Side-chain replacements in a nanobody directed at a phage ABA sandwich domain

The target was a phage ABA sandwich domain-containing protein from Planctomycetota, of which the sequence studied may represent a single domain. The binding site lay near its amino terminus and consisted mainly of loops, bordered by helix and strands. The binder was a nanobody of 113 residues. Nothing here rests on binding measurements; every structure and outcome was computed.

Target sequence: MSLAFAIDQLYASGWEAIEPKDCQWFDDGRAFPSVHRVSEEFHIAGYTLVIKSVQLFDCYRAEWHDENGVATGAVVGSSECEAAVYALAQLRRNV

Starting nanobody sequence: EVQLVESGGGVVQPGGSLRLSCVASRISSILGNVAWYRQTPGNQRDWLATIFRSGDYRYADSVKGRFTVSRDNAKNTVYLQMNSLRPEDTALYYCRDFGGNYWGQGTLVTVSS

Here is the predicted structure of the unmutated complex.
């Protein structure tokens, strides 16, 4: 899995940057949200997003919990950015 | 099927100007954030500029000060104004709509010295 694939999934979910602020930029000119912006999107949707390294597998796990602390979903990526973007794509797909 | 349609390409002398247009082929397809790219044979597409629904914009360093991106939401059209054109700007120019994830087929710009 790659950042490019995560960005593909995010755009397929209908996500679009509202403004250049809080965006990062991929080599092909696509904007994608910063980890901070993704975390804000989860918060607005009623979740808390936590991203932690999984050192044994050299990857990052993004997990989100509802207002009652119940784990609602998780994804894995090779970087914090990849995990965050993929998590947001998953959240948007399930709405 | 929805497609983007670029227009305004042509042949111009160095130092000249061209204005490219980008519209959706279907009236119901509202443009979102739009980016312009260019491509020469055998190379990947180079990103040039993006204009957001809000009118905010971003340019590649290679075209800052020479190219201006703009939009007319009433006409559902995005423009690329190209000034001070150079032979190295000769390329096929594409627009891409991120709202619906569509590409155009391109419009050719030739800057002959």
């Amino acid at each position: 899995m790659s950042l490019a694939f995560a960005i593909d999934q995010l755009y397929a979910s209908g996500w679009e940057a509202i403004e250049p602020k809080d965006c990062q930029w991929f080599d092909d000119g696509r904007a994608f949200p910063s980890v901070h912006r993704v975390s804000e999107e989860f918060h607005i949707a009623g979740y808390t997003l936590v991203i932690k390294s999984v050192q044994l597998f050299d990857c990052y796990r993004a997990e989100w919990h509802d207002e009652n602390g119940v784990a609602t979903g998780a994804v894995v990526g090779s970087s914090e950015c990849e995990a965050a973007v993929y998590a947001l794509a998953q959240l948007r797909r399930n709405v | 099927e929805v497609q983007l349609v670029e227009s305004g390409g042509g042949v111009v002398q160095p130092g000249g100007s061209l204005r490219l247009s980008c519209v959706a082929s279907r009236i119901s397809s509202i443009l979102g954030n739009v980016a312009w790219y260019r491509q020469t044979p055998g190379n990947q597409r180079d990103w040039l500029a993006t204009i957001f629904r809000s009118g905010d914009y971003r340019y590649a360093d290679s075209v800052k000060g020479r190219f201006t991106v703009s939009r007319d939401n009433a006409k559902n059209t995005v423009y690329l104004q190209m000034n001070s054109l150079r032979p190295e700007d000769t390329a096929l120019y594409y627009c891409r709509d991120f709202g619906g994830n569509y590409w155009g087929q391109g419009t050719l710009v030739t800057v002959s010295s």

Residues are numbered sequentially along each chain, rather than by an antibody scheme. In the starting model, the nanobody's CDR1 and CDR2 loops met the target between Glu16 and Trp25, its framework residues Tyr37 and Trp47 touched the target's Asp28 and Gly29, and CDR3 faced the target's Tyr11 and Arg30. Each trial altered the best nanobody found up to that point, called the working design, and was compared with it.

The first trial made the replacement R58Y in CDR2, and the predicted bond with the target was weaker than in the starting design. Arg58 had packed against the target's Trp25, where its long chain and flat, charged tip suited an aromatic ring. Tyrosine can also stack on such a ring, but it gave no reliable pose and was not retained.

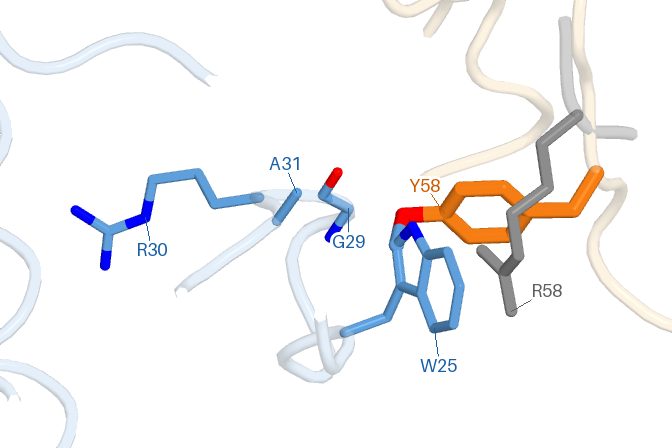
R58Y beside the target's Trp25, Gly29, Arg30 and Ala31, with the old side chain gray, the new one orange and target residues blue. Dashes in these pictures mark polar contacts in a single prediction; the description keeps to bonds found in a majority of the models.

The variant combining N33D in CDR1 with Y57T in CDR2 showed better predicted binding. Asn33 had hydrogen bonded to the target's Glu16 and the backbone of Ala17. Asp33 accepted hydrogen bonds from the backbone of both Ala17 and Ile18, a role suited to a carboxylate, although its charge lay close to that of Glu16. The nanobody's Phe52 also gained packing on the target's Ala31, and Arg53 and Ser54 made new contacts with its Ile18. Neither residue at position 57 touched the target steadily, but the gain could not be assigned to one replacement. Both entered the working design.

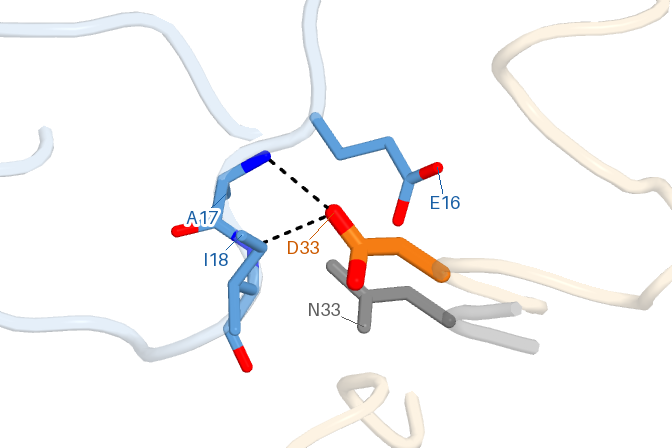
N33D with the target's Glu16, Ala17 and Ile18.

For D33N together with R58K, the computed verdict was greatly worsened binding. The pair removed the carboxylate that held the target's backbone and put lysine, positive but without a flat tip, in place of the arginine against its Trp25. No dependable pose emerged, and either change could have been responsible.

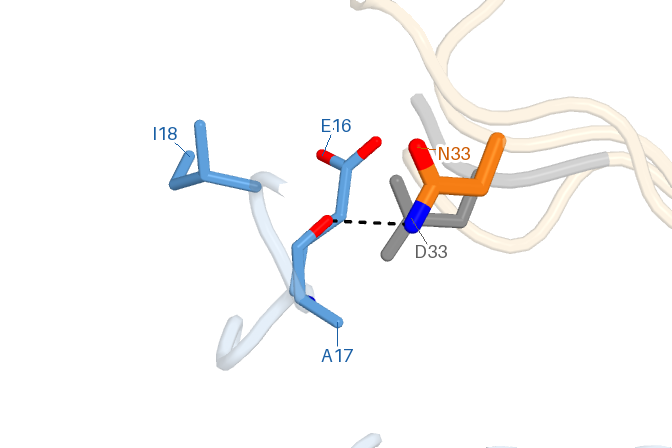
D33N next to Glu16, Ala17 and Ile18 of the target.

With F52W and R53G in CDR2, the modelled bond was far weaker than in the working design. Phe52 had nestled among the target's Ala17, Ile18, Glu19, Pro20, Trp25 and Ala31, while Arg53 formed a salt bridge with its Glu16. Tryptophan may have overfilled the space, and glycine could not supply the salt bridge, but the variant's uncertain placement left both explanations open.

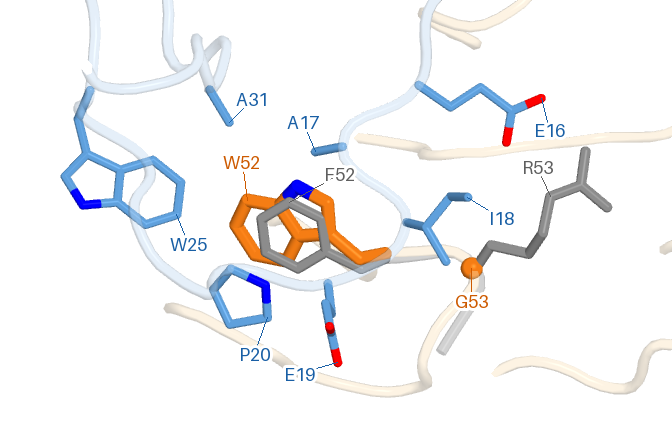
F52W and R53G laid onto the earlier pose, with the target's Glu16 to Pro20, Trp25 and Ala31.

The R58N variant showed much poorer predicted binding, and its position on the target was unresolved. Asparagine is short and neutral, and presumably could not reproduce the way arginine lay against the target's Trp25.

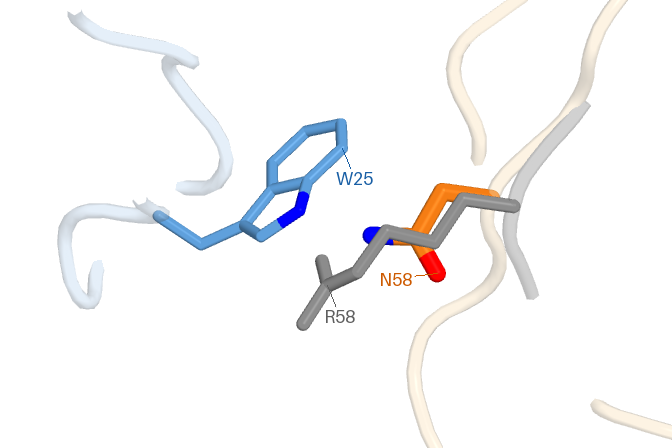
R58N and the target's Trp25.

Binding was predicted to worsen sharply with F52S. No trustworthy complex was obtained. A small, polar serine would probably leave the largely nonpolar surface around the target's Ile18, Pro20 and Trp25 without the cover that phenylalanine had provided.

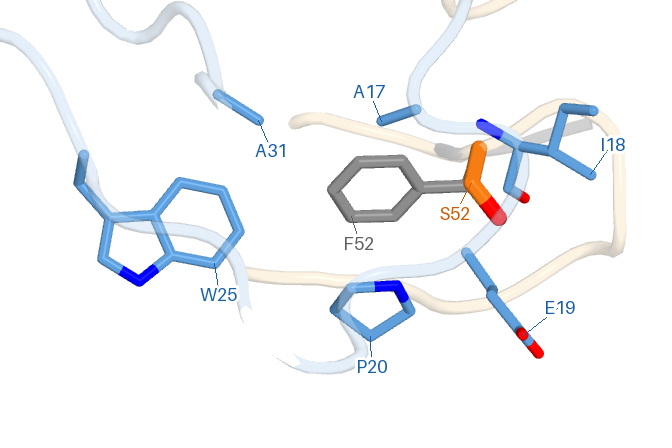
F52S placed on the earlier pose among the target's Ala17 to Pro20, Trp25 and Ala31.

In the F52Y variant, the expected bond was far weaker than in the working design, and the model did not settle on a pose. Tyrosine differs from phenylalanine by only a hydroxyl group, which suggested that this part of the target lacked either room for it or a hydrogen-bonding partner.

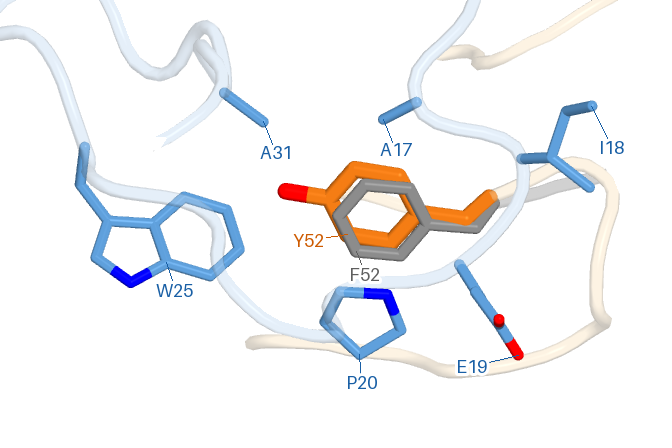
F52Y overlaid on the earlier pose, with the target's Ala17 to Pro20, Trp25 and Ala31.

The variant carrying R58A and, in CDR3, F98L showed poorer computed binding. Ala58 still touched the target's Trp25. Phe98 had packed on the target's Tyr11 and Arg30, whereas Leu98 reached only Tyr11, and the nanobody's Arg96 lost a salt bridge with the target's Asp28. An aromatic face may suit the space by Tyr11 and Arg30 better, although the two replacements were not separated.

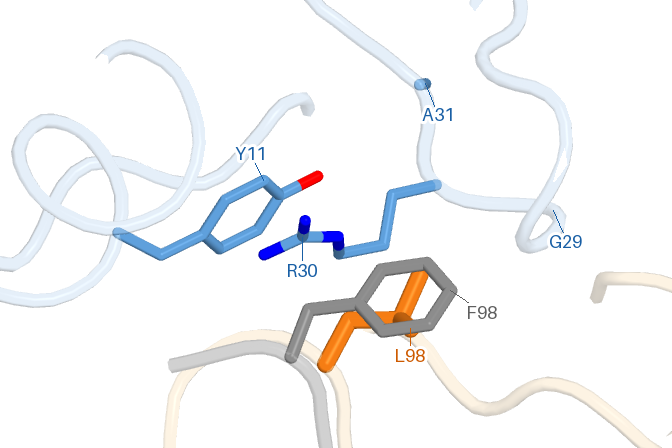
F98L with Tyr11, Gly29, Arg30 and Ala31 of the target.

For S54I in CDR2, predicted binding held about steady. Ser54 had hydrogen bonded to the backbone of the target's Ile18 and packed on Glu19; Ile54 packed on Pro20 instead. The nanobody's Asp33 and Phe52 also lost contact with Ile18, while Asp33 and Arg53 gained packing on the target's Glu16, and Trp47 on its Asp28. New packing apparently offset the lost contacts, and serine was kept.

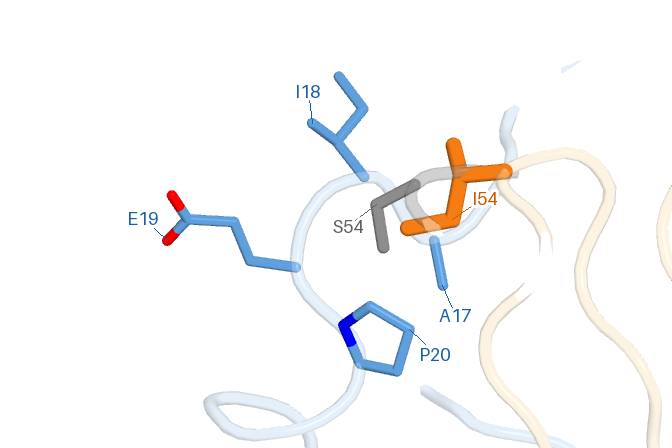
S54I alongside the target's Ala17, Ile18, Glu19 and Pro20.

With R96M in CDR3, the modelled bond was much weaker than in the working design. Arg96 had formed a salt bridge with the target's Asp28, despite lying near the like-charged Arg30. Neutral methionine gave no credible pose, suggesting that the attraction had been worth more than relief from the repulsion.

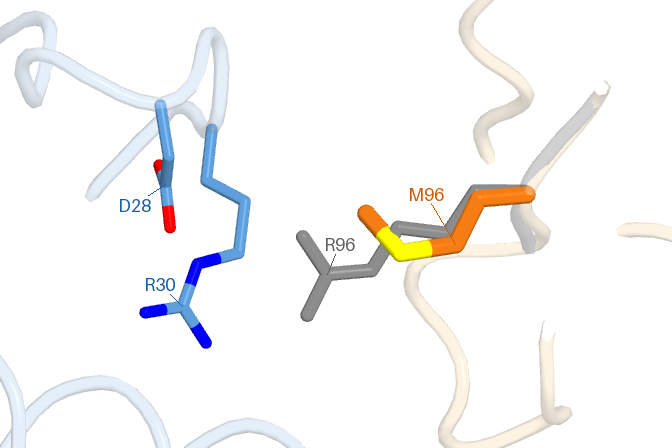
R96M set on the earlier pose beside the target's Asp28 and Arg30.

The T50L variant, altered in CDR2, showed far poorer predicted binding and could not be placed reliably. Thr50 had only grazed the target's Gly29, so its contacts explained little. Leucine may have been too bulky so close to the target's backbone.

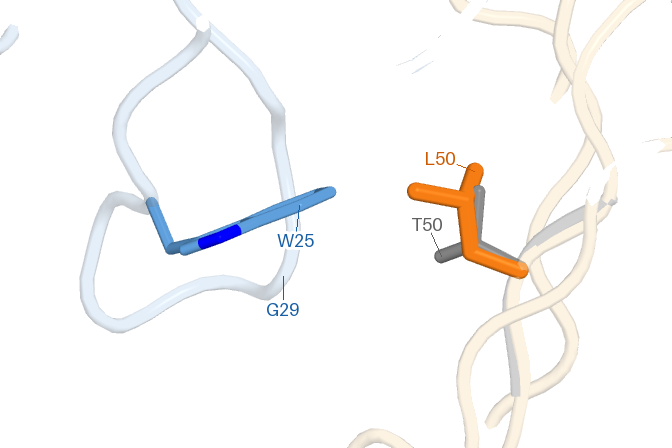
T50L superimposed on the earlier pose, with the target's Trp25 and Gly29.

The computed verdict on F52L combined with F98V was worsened binding. Leu52 kept the phenylalanine's contacts except that with the target's Ala31, and Val98 still touched its Tyr11 and Arg30. The nanobody's Trp47 and Thr50 gained packing on the target's Asp28 and Trp25, respectively, and an unfavorable approach of its Asp56 to the target's Glu19 disappeared. However, the salt bridge from Arg96 to the target's Asp28 was lost.

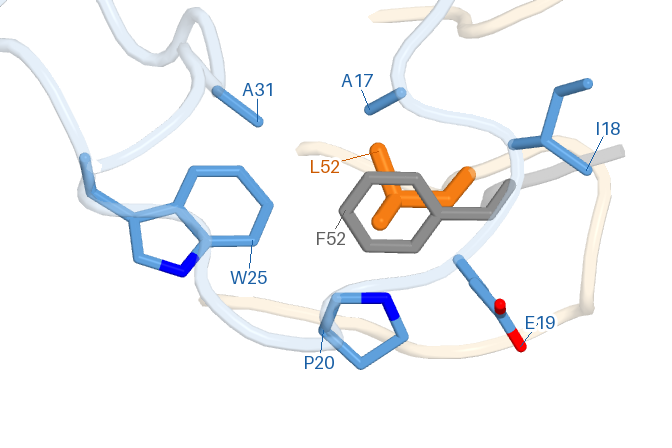
F52L among the target's Ala17 to Pro20, Trp25 and Ala31.

In the T50Q variant, the predicted bond was weaker than in the working design. Glutamine, like threonine, merely brushed the target's Gly29, but the nanobody shifted. Its Asp56 moved away from the target's Glu19, and its Arg96 lost the salt bridge with Asp28. As with leucine, the longer side chain may have been hard to accommodate.

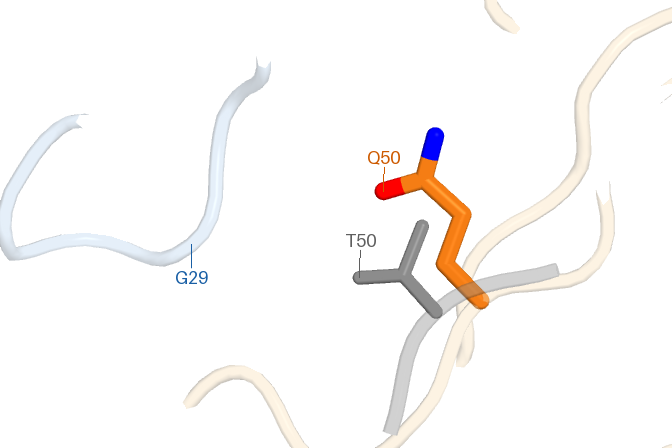
T50Q near the target's Gly29.

The variant with F52L alone showed better predicted binding and became the working design. Leu52 packed on the target's Ala17 to Pro20 and Trp25, giving up only Ala31. Again the nanobody's Trp47 reached the target's Asp28, Thr50 reached its Trp25, and Asp56 no longer lay near the like charge of its Glu19. A smaller but still hydrophobic side chain seemed to let its neighbors settle closer. The result also implicated F98V in the earlier pair's decline.

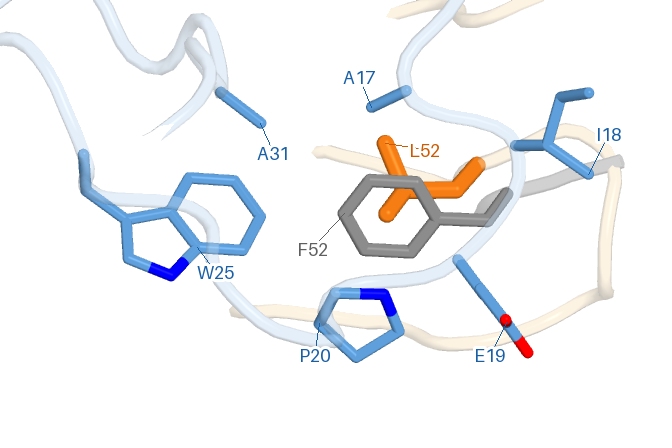
F52L with Ala17 to Pro20, Trp25 and Ala31 of the target.

Binding was predicted to improve greatly with G99R in CDR3. Gly99 had scarcely reached the target's Tyr11. Arg99 packed along the target's Tyr11, Gly14 and Glu16 and formed a salt bridge with Glu16. It probably helped by covering unused surface and bringing positive charge to an acidic spot that also lay near the nanobody's Asp33. The replacement was carried forward.

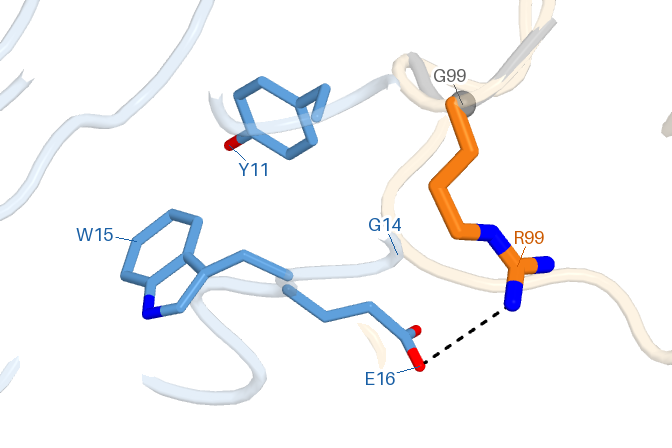
G99R with the target's Tyr11, Gly14, Trp15 and Glu16.

With T50M and R99I, the expected bond was far weaker than in the working design. By this stage Thr50 packed on the target's Trp25 and hydrogen bonded to the backbone of its Gly29. Methionine lacked the hydroxyl for such a bond, and isoleucine could not replace the salt bridge between Arg99 and the target's Glu16. The pose was unresolved, and the two effects could not be told apart.

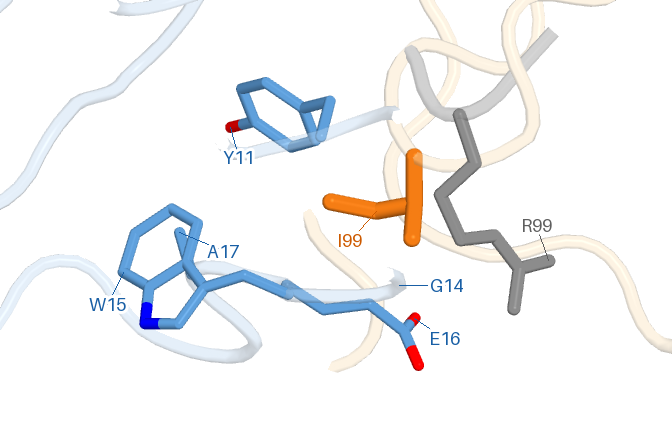
R99I laid onto the earlier pose beside the target's Tyr11 and Gly14 to Ala17.

The G32D variant, altered in CDR1, showed much poorer modelled binding. Gly32 had hardly touched the target's Glu16, whereas Asp32 pressed a negative charge against it. The nanobody's Arg99 lost its packing on Glu16, and Asp33 drew away from that residue and lost its hydrogen bond to the target's Ile18. Repulsion was the likely cause, with no new backbone hydrogen bonds to compensate.

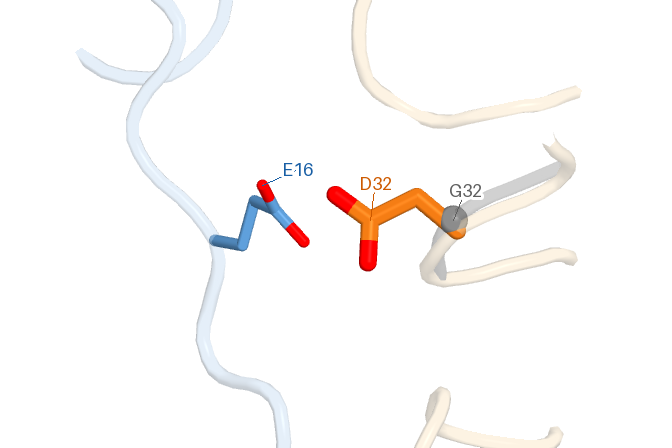
G32D facing the target's Glu16.

For S54Y with F98D, the computed verdict was greatly worsened binding, and no convincing pose was found. Tyrosine put a large ring where serine had hydrogen bonded to the target's Ile18, and aspartate removed the ring that packed on its Tyr11 and Arg30. Aspartate might have paired with Arg30, but no benefit was apparent, and neither replacement could be singled out.

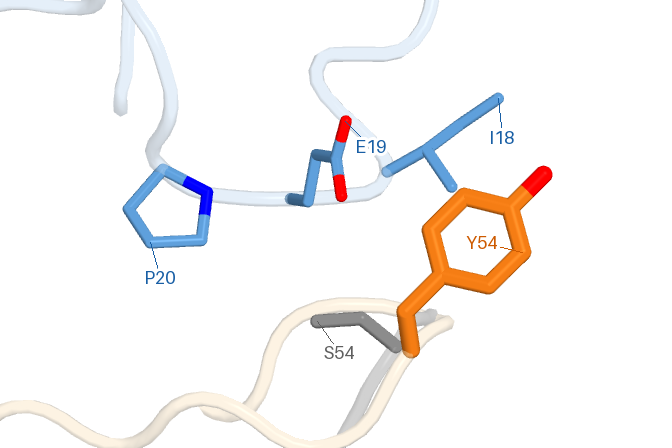
S54Y overlaid on the earlier pose, with the target's Ile18, Glu19 and Pro20.

The best design overall carried N33D, F52L, Y57T and G99R. It was predicted to bind far better than the starting nanobody, with a confidently modelled interface.

Final nanobody sequence: EVQLVESGGGVVQPGGSLRLSCVASRISSILGDVAWYRQTPGNQRDWLATILRSGDTRYADSVKGRFTVSRDNAKNTVYLQMNSLRPEDTALYYCRDFRGNYWGQGTLVTVSS

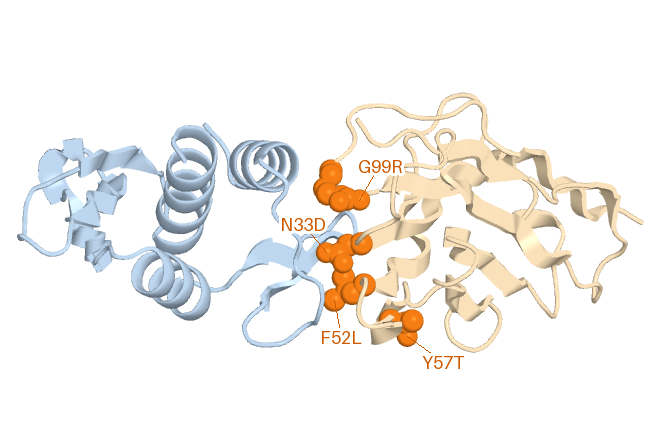
The final complex, with the target pale blue, the nanobody pale orange and the side chains that differ from the start as orange spheres.

Taken together, the predictions favored a binder that held the target's loop from Glu16 to Pro20 through charge, backbone hydrogen bonds and compact packing. Arginines at nanobody positions 53 and 99 paired with the target's Glu16, and adding the one at 99 gave the largest predicted gain. Asp33 and Ser54 bonded to the loop's backbone, although isoleucine served about equally well at 54. Position 52 needed a hydrophobic side chain of moderate size, with leucine preferred to phenylalanine.

Around this core, the models favored a small threonine at 50, arginine at 58 against the target's Trp25, and phenylalanine at 98 against its Tyr11 and Arg30, with framework Tyr37 and Trp47 meeting its Asp28 and Gly29. Arginine was also preferred at 96, although its salt bridge with Asp28 was not evident in the final model. The predictions argued against longer side chains at 50, serine or tyrosine at 52, tyrosine or asparagine at 58, loss of the charge at 96, and an acidic residue at 32 beside the target's Glu16.